# Fitting a minibinder to NsrR

An arginine at the start of a glycine-rich loop is the landmark of this site, which also takes in a neighbouring helix and a largely nonpolar patch between the two. The target is the HTH-type transcriptional regulator NsrR from Ferroacidibacillus organovorans, and the binder is a 92-residue minibinder. Nothing here is measured: the structures and outcomes are all computed predictions.

Target sequence: MNLTLFTDYSLRTLIYLGSLEGQQKASVEQIAKAYGISHHHLVRVGQRLAKLGLIKTLRGRNGGIELAKEPADISIGWLVRELEDNMNLVDCFSGEQMCAIQGACGLQGMLAAALHAYLQVLDRYTLADVIRNRSAIAKLFADASEWPS

Starting binder: DEDKKEALEDLENLMYEVLYFVLGYDNYDDEEELEEAINELRDDFYDFAKKYGLDEFIDFFELFYDMLRNGDDDELDAVSDFFDEQIERIKQ

Folding the sequences together gives this model.
Amino acid sequence: MNLTLFTDYSLRTLIYLGSLEGQQKASVEQIAKAYGISHHHLVRVGQRLAKLGLIKTLRGRNGGIELAKEPADISIGWLVRELEDNMNLVDCFSGEQMCAIQGACGLQGMLAAALHAYLQVLDRYTLADVIRNRSAIAKLFADASEWPS
Amino acid sequence: DEDKKEALEDLENLMYEVLYFVLGYDNYDDEEELEEAINELRDDFYDFAKKYGLDEFIDFFELFYDMLRNGDDDELDAVSDFFDEQIERIKQ
Repeated sequence: MNLTLFTDYSLRTLIYLGSLEGQQKASVEQIAKAYGISHHHLVRVGQRLAKLGLIKTLRGRNGGIELAKEPADISIGWLVRELEDNMNLVDCFSGEQMCAIQGACGLQGMLAAALHAYLQVLDRYTLADVIRNRSAIAKLFADASEWPS
Repeated sequence: DEDKKEALEDLENLMYEVLYFVLGYDNYDDEEELEEAINELRDDFYDFAKKYGLDEFIDFFELFYDMLRNGDDDELDAVSDFFDEQIERIKQ
């Protein structure tokens, strides 16, 4: 099971923003360089995060993005549910496909329970929990040019 | 050479201004605020075009904004292509 690249980039963007002291703004260039992510992907991620009320966008030559909420108010489980359009582990989760043993199949029920348990674990955490060691994370981002791209 | 360096810095700043505008485009609740943001971006394209004698920046702004208003998902590709072309032009 894999989170989408879009969800991964969204979480990384929020981690970057949350690691800055005082919820300061960050440029698209700074985030792109820190993670090796294209500007195109970051603009699309930012549009979605702004629509969800998670970031503010700042326009102009000195523009950027910043968190719109406290990290402690941002649930990881909620984020994953909002950012993942499709969390089907097998095709029959969609309800759109016919399975020869549909109605009697225990596998669908077992996989649905597993998915629920996965999300319940994430529900116990916020962005604040992820960035608890904020100064160490900020130092790693300051050295981001040394990371593999 | 300092003239090329200044032009590339101005060009990069203009590119990021476009990106931040696109990023926030759908989140304006006030039509007056949106109009102000559009006019600021348009003026900055005009100022760049005037400073460097490059009228194609005015034409590109109008193309870009038309794409954006019509929900054309290719607007960021158009921005990238245009600005990459201008970067190469200035470096020559």

Initially, the binder's helix 1 lies across NsrR's Val28, Val43 and Ile65. Helix 2 meets the target's loop arginine, Arg59, and helix 4 reaches target His40 and Arg44. Every edit is to the binder, and each step builds on the current lead, the best design so far.

## Helix 1 and its charged surroundings

Step 1 is p.Met15Arg + p.Tyr16Asn + p.Leu23Met. Met15 has no regular partner, Tyr16 rests on target Glu29 and hydrogen-bonds to target His39, and Leu23 sits against NsrR's Val43, Gly46, Thr57 and Ile65. The predicted binding call is an improvement on the start, so this becomes the current lead.

Met23 keeps the same neighbours, Arg15 grazes target Glu29 and His39, and Asn16 makes no lasting contact. Flexible methionine may fit the patch better, though its share of the gain is not isolated.

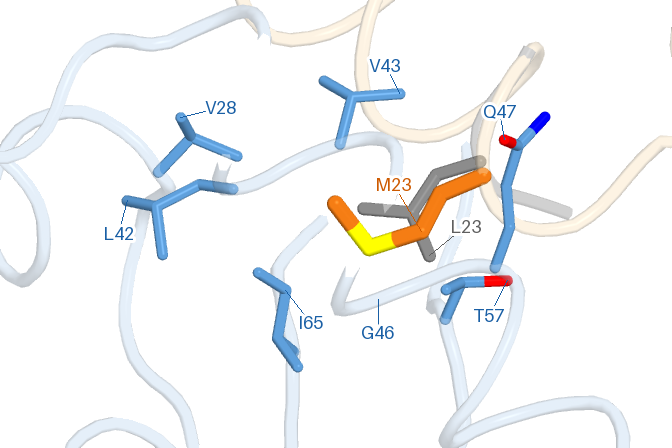
The p.Leu23Met edit near target Val43, Gly46, Thr57 and Ile65, with the old side chain gray, the new one orange and target residues blue. Throughout, dashed lines are the polar contacts of just the one model drawn; only those that persist from model to model count as bonds in the text.

Step 2 is p.Glu12Pro + p.Glu17Tyr + p.Asp73Leu. Glu12 lies near the like charge of target Glu29, Glu17 rests on target Gly60 and Arg61, and Asp73's backbone hydrogen-bonds to target Arg44. Modelled binding deteriorates after these edits, and they are dropped.

Tyr17 spreads onto target Arg59, but target Arg44 loses both the backbone bond and its salt bridge with binder Glu75. That loss, or proline straining helix 1, could be responsible.

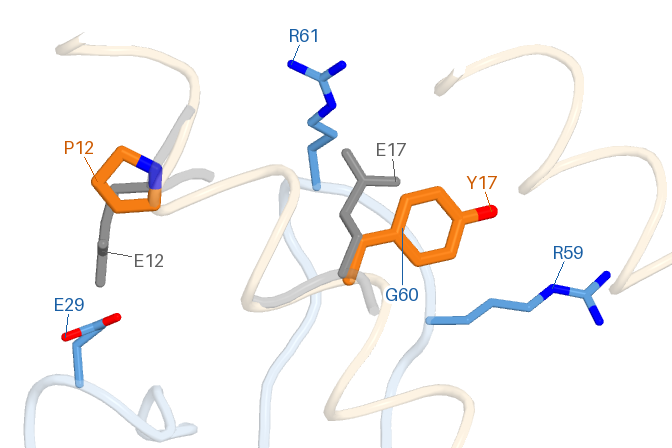
The p.Glu12Pro + p.Glu17Tyr edits with target Glu29, Arg59, Gly60 and Arg61.

Step 3 is p.Glu12Asn + p.Arg15Ala + p.Glu40Lys. Glu12 and Arg15 both sit near target Glu29, while Glu40 forms a salt bridge with target Arg59. This sequence is predicted to bind more loosely, so the current lead stays.

None of the new side chains holds on to NsrR. Replacing an acid with lysine beside an arginine is a plausible cost, although the other edits may contribute.

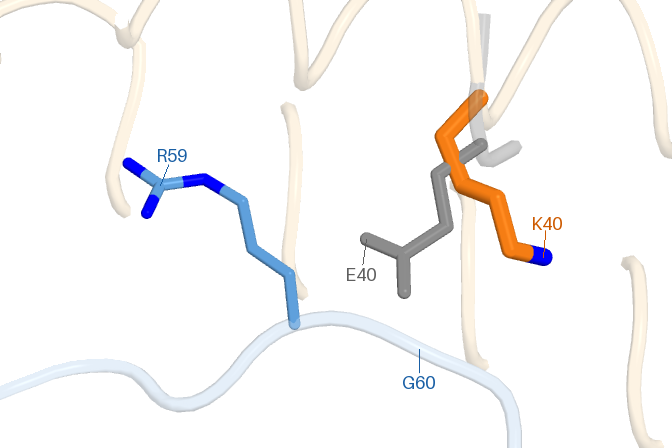
The p.Glu40Lys edit with target Arg59 and Gly60.

## Around the target's histidine pair

Step 4 is p.Glu17Tyr + p.Asn27Gln + p.Leu76Val. Glu17 touches target Gly60 and Arg61, Asn27 touches target Ala50, and Leu76 covers NsrR's His40, Val43 and Arg44. Computed binding improves over the current lead, and all three edits carry forward.

Tyr17 and Gln27 inherit the old partners, while Val76 trades target Arg44 for His39. Binder Ser80 and Arg15 also engage that histidine, and Arg15 pairs with target Glu29. The smaller valine may let helix 4 settle closer, but credit belongs to the set. Tyr17 also appears in step 2, which shows how little a grouped result says about one member.

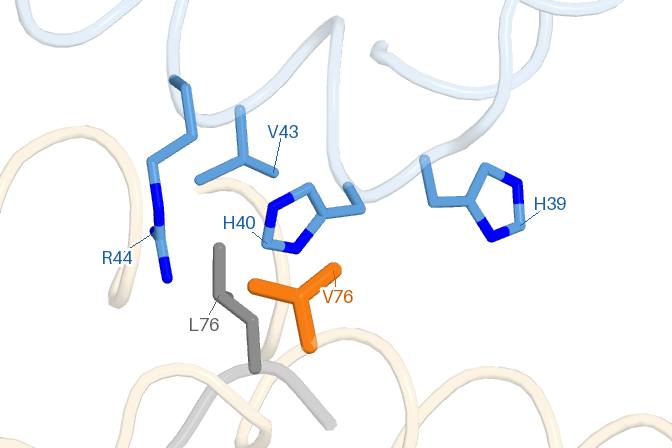
The p.Leu76Val edit with target His39, His40, Val43 and Arg44.

Step 5 is p.Ser80Phe, replacing the serine that hydrogen-bonds to target His39. The expected effect on affinity is strongly detrimental, and serine stays.

Phe80 contacts NsrR's His39, His40 and Val43, but the hydrogen bond is gone and binder Arg15 loses its hold on target Glu29 and His39. The ring probably needs more room than this spot offers and shifts the binder.

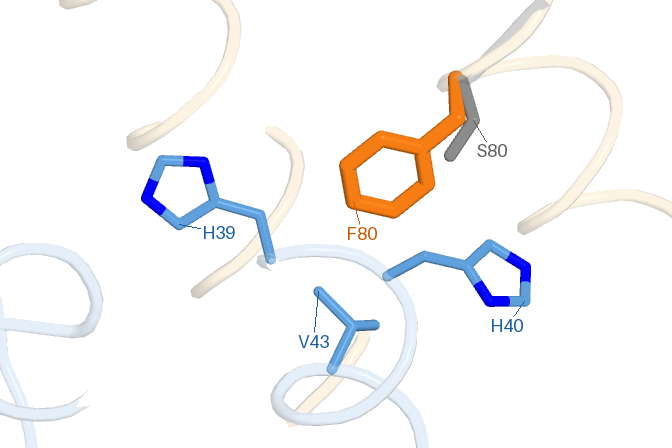
The p.Ser80Phe edit by target His39, His40 and Val43, with the old binder overlaid on the new pose.

## Where helix 1 meets the glycine-rich loop

Step 6 is p.Tyr20Asn. The tyrosine lies against target Ser27, Gly63 and Gly64. The prediction calls binding improved, making this the current lead.

Asn20 hydrogen-bonds to the backbone of target Leu58 and still touches target Gly64. NsrR's Arg59 leaves binder Ala37 and Glu40 for Tyr28, Glu33 and the backbone of Gln27. Glycine-rich loops leave their main chain accessible, so a compact amide likely suits this one better than a large ring.

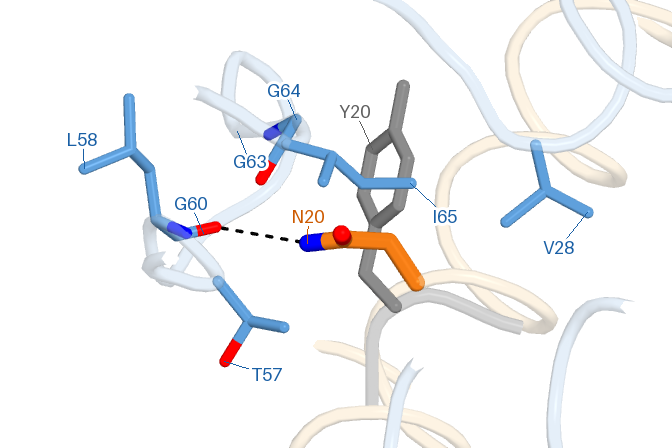
The p.Tyr20Asn edit with target Val28, Leu58, Gly63 and Gly64.

Step 7 is p.Asn16Gln + p.Leu19Val + p.Asp26Phe. Asn16 brushes target Ser27 and Glu29, Leu19 sits on target Val28 and His39, and Asp26 forms a salt bridge with target Lys51. Predicted binding deteriorates sharply, and the set is discarded.

Gln16 remains peripheral, Val19 swaps target His39 for Val43, and Phe26 leans on target Ala50 and Lys51 with no charge to offer. The lost salt bridge and thinner cover over the histidine may both matter.

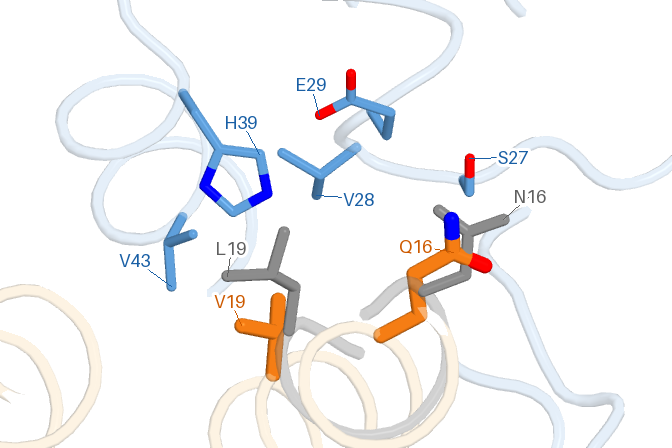
The p.Asn16Gln + p.Leu19Val edits with target Ser27, Val28, Glu29, His39 and Val43.

Step 8 is p.Leu19Ala + p.Asn20Tyr + p.Asp73Glu. Leu19 touches target Val28 and His39, Asn20 bonds to the main chain of target Leu58, and Asp73's backbone bonds to target Arg44. The resulting sequence is expected to bind far more loosely and is not kept.

Ala19 and Glu73 hardly reach NsrR, and Tyr20 bonds to the backbone of target Val28 instead. Reversing step 6 is probably part of the cost, and alanine may add to it by leaving a nonpolar gap.

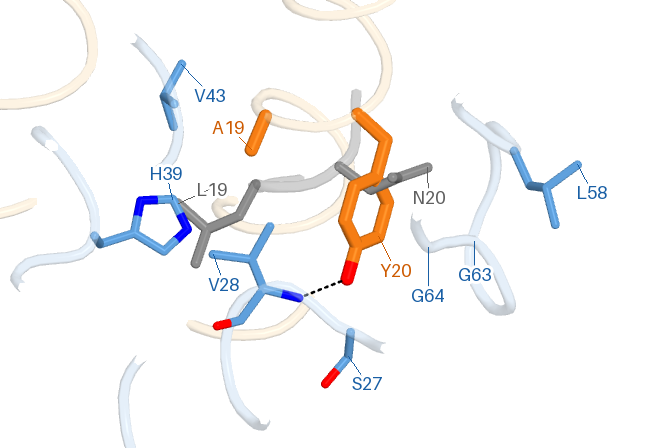
The p.Leu19Ala + p.Asn20Tyr edits with target Val28, His39, Leu58 and Gly64.

Step 9 is p.Asn20Gln, lengthening the amide that meets target Leu58 and Gly64. Modelled binding holds steady versus the current lead, which keeps Asn20.

Gln20 bonds to the backbone of NsrR's Val28 and touches its Gly64 and Ile65. Tyrosine can bond to that backbone too, so the amides' advantage may lie in their smaller bulk more than in a particular hydrogen bond.

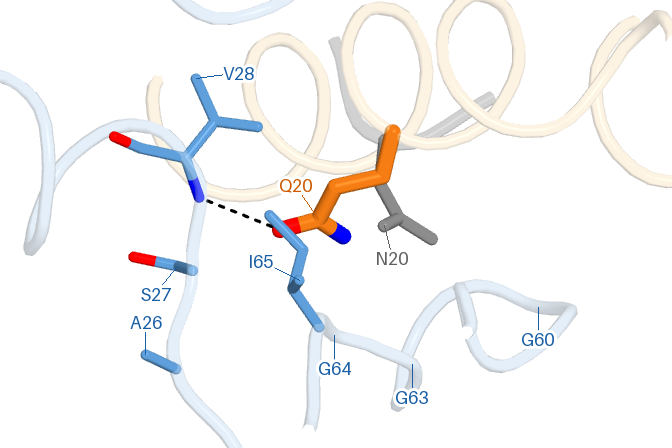
The p.Asn20Gln edit with target Val28, Gly64 and Ile65.

Step 10 is p.Tyr17Asp + p.Leu19Ala + p.Glu75Leu. Tyr17 covers target Gly60 and Arg61, Leu19 covers target Val28 and His39, and Glu75 pairs with target Arg44. The computed effect on affinity is severely detrimental, so nothing carries forward.

Asp17 finds a hydrogen bond to the backbone of target Gly60, but Ala19 only skims the surface and Leu75 forfeits the salt bridge. Both steps containing Ala19 fare very badly, which points to lost nonpolar contact without proving it.

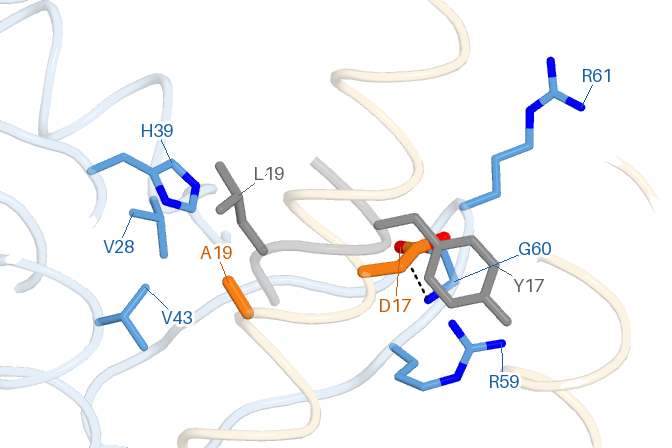
The p.Tyr17Asp + p.Leu19Ala edits with target Val28, His39, Gly60 and Arg61.

## The basic rim

Step 11 is p.Asp26Gln + p.Gln27Tyr + p.Ser80Leu. Asp26 pairs with target Lys51, Gln27's backbone bonds to target Arg59, and Ser80 bonds to target His39. The predicted call is weakened binding, and the current lead stands.

Gln26 disengages, Tyr27 settles by NsrR's Gln47, Ala50 and Lys51, and Leu80 touches the histidine pair without hydrogen bonding. The new contacts apparently fail to repay the polar interactions they replace.

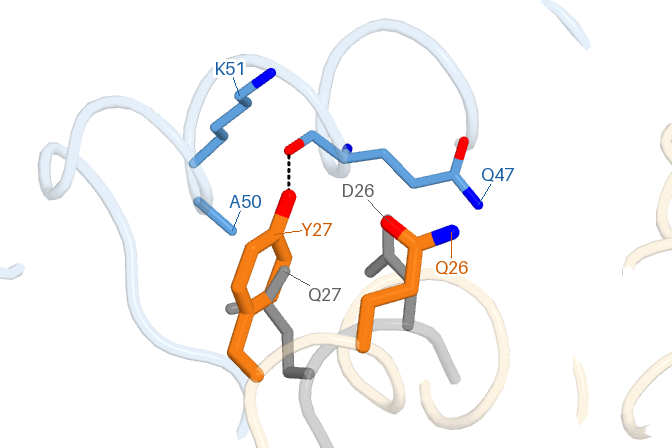
The p.Asp26Gln + p.Gln27Tyr edits with target Gln47, Ala50 and Lys51.

Step 12 is p.Asp73Glu alone, at the loop residue whose backbone bonds to target Arg44. Predicted binding remains comparable, and Asp73 is retained.

Glu73 makes the same bond, as seems reasonable for a main-chain contact with the charge preserved. This suggests that step 8 suffers mainly from its other edits.

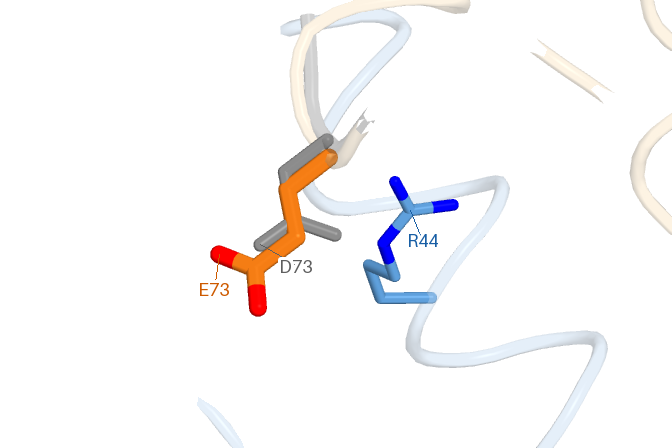
The p.Asp73Glu edit with target Arg44.

## The nonpolar centre and its flanks

Step 13 is p.Met23Tyr. The methionine nestles among target Val43, Gly46, Thr57 and Ile65. This sequence is predicted to bind much more loosely, so Met23 stays.

Tyr23 adds target Val28 and Ile55 to those neighbours, yet binder Arg15, Leu19 and Asn20 all lose packing. A rigid ring with a polar tip probably props helix 1 out of position where leucine or methionine can fit.

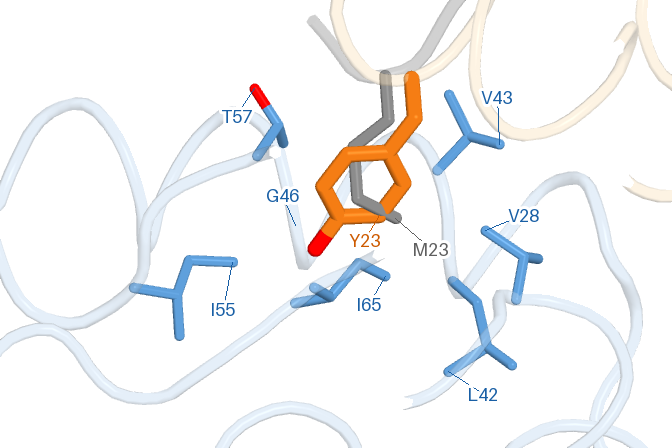
The p.Met23Tyr edit with target Val28, Val43, Gly46, Ile55, Thr57 and Ile65.

Step 14 is p.Glu12Asn + p.Leu19Tyr + p.Val76Ile. Glu12 grazes target Glu29, Leu19 meets target Val28 and His39, and Val76 meets NsrR's His39, His40 and Val43. Computed binding deteriorates versus the current lead, and the edits are set aside.

Asn12 is out of contact, and Tyr19 additionally reaches target Val43. Target His39 loses packing from binder Arg15 and position 76, along with its hydrogen bond to binder Ser80. Crowding around the histidine is a reasonable reading, with either larger residue a possible cause.

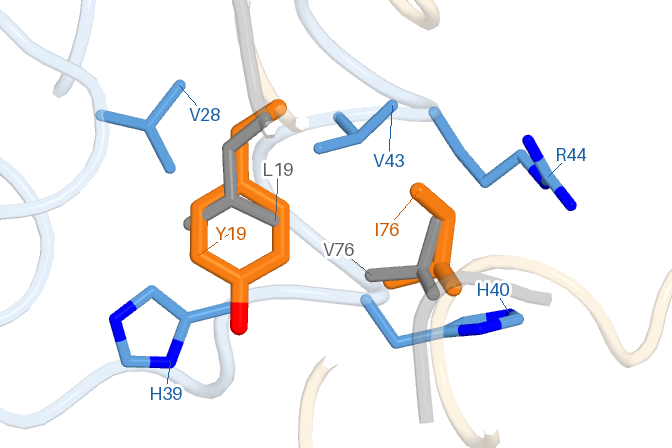
The p.Leu19Tyr + p.Val76Ile edits with target Val28, His39, His40 and Val43.

Step 15 is p.Tyr28Trp, at a binder loop residue lying against target Arg59. No appreciable effect on affinity is expected, and Tyr28 remains.

Trp28 rests on the same arginine, whose salt bridge with binder Glu33 disappears. Either ring seems an adequate partner, and that bridge may contribute little.

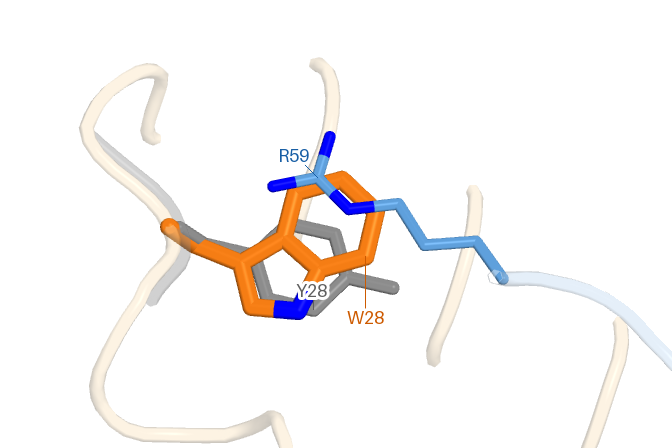
The p.Tyr28Trp edit with target Arg59.

## The whole interface

The best design comes from step 6 and is predicted to bind far better than the start, with a confidently modelled interface. It carries p.Met15Arg + p.Tyr16Asn + p.Glu17Tyr + p.Tyr20Asn + p.Leu23Met + p.Asn27Gln + p.Leu76Val.

Final binder: DEDKKEALEDLENLRNYVLNFVMGYDQYDDEEELEEAINELRDDFYDFAKKYGLDEFIDFFELFYDMLRNGDDDEVDAVSDFFDEQIERIKQ

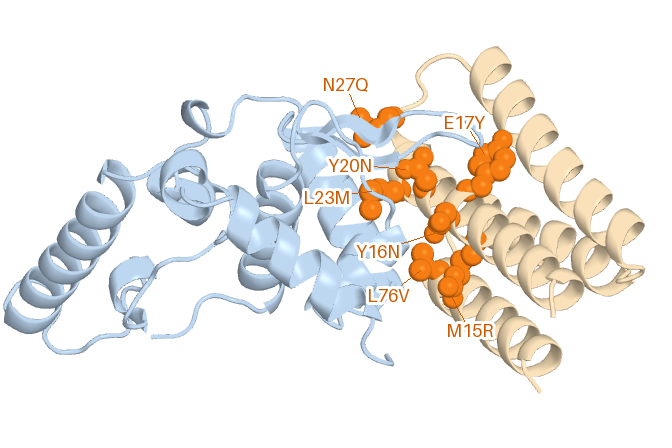
The final complex, with NsrR pale blue, the binder pale orange and side chains that differ from the start as orange spheres.

The predictions favor medium-sized nonpolar side chains at the binder's centre: Leu19 against target Val28 and His39, and Met23 against target Val43 and Ile65. They prefer an amide, Asn or Gln, at binder position 20 beside the glycine-rich loop, and compact Val76 and Ser80 at the histidines. Around the edge, the favored design lays Tyr17 and Tyr28 against the loop arginines and matches charges, with binder Arg15, Asp26, Asp44 and Glu75 facing target Glu29, Lys51, Arg61 and Arg44 respectively.

The clearest things to avoid, each backed by a single edit, are tyrosine at binder positions 20 and 23 and phenylalanine at 80. Resizing Leu19 or removing the binder's salt-bridging acids also looks unfavorable, though that evidence comes from grouped edits. In these models, a bigger side chain can touch more of NsrR and still make a poorer design when its neighbours lose their grip.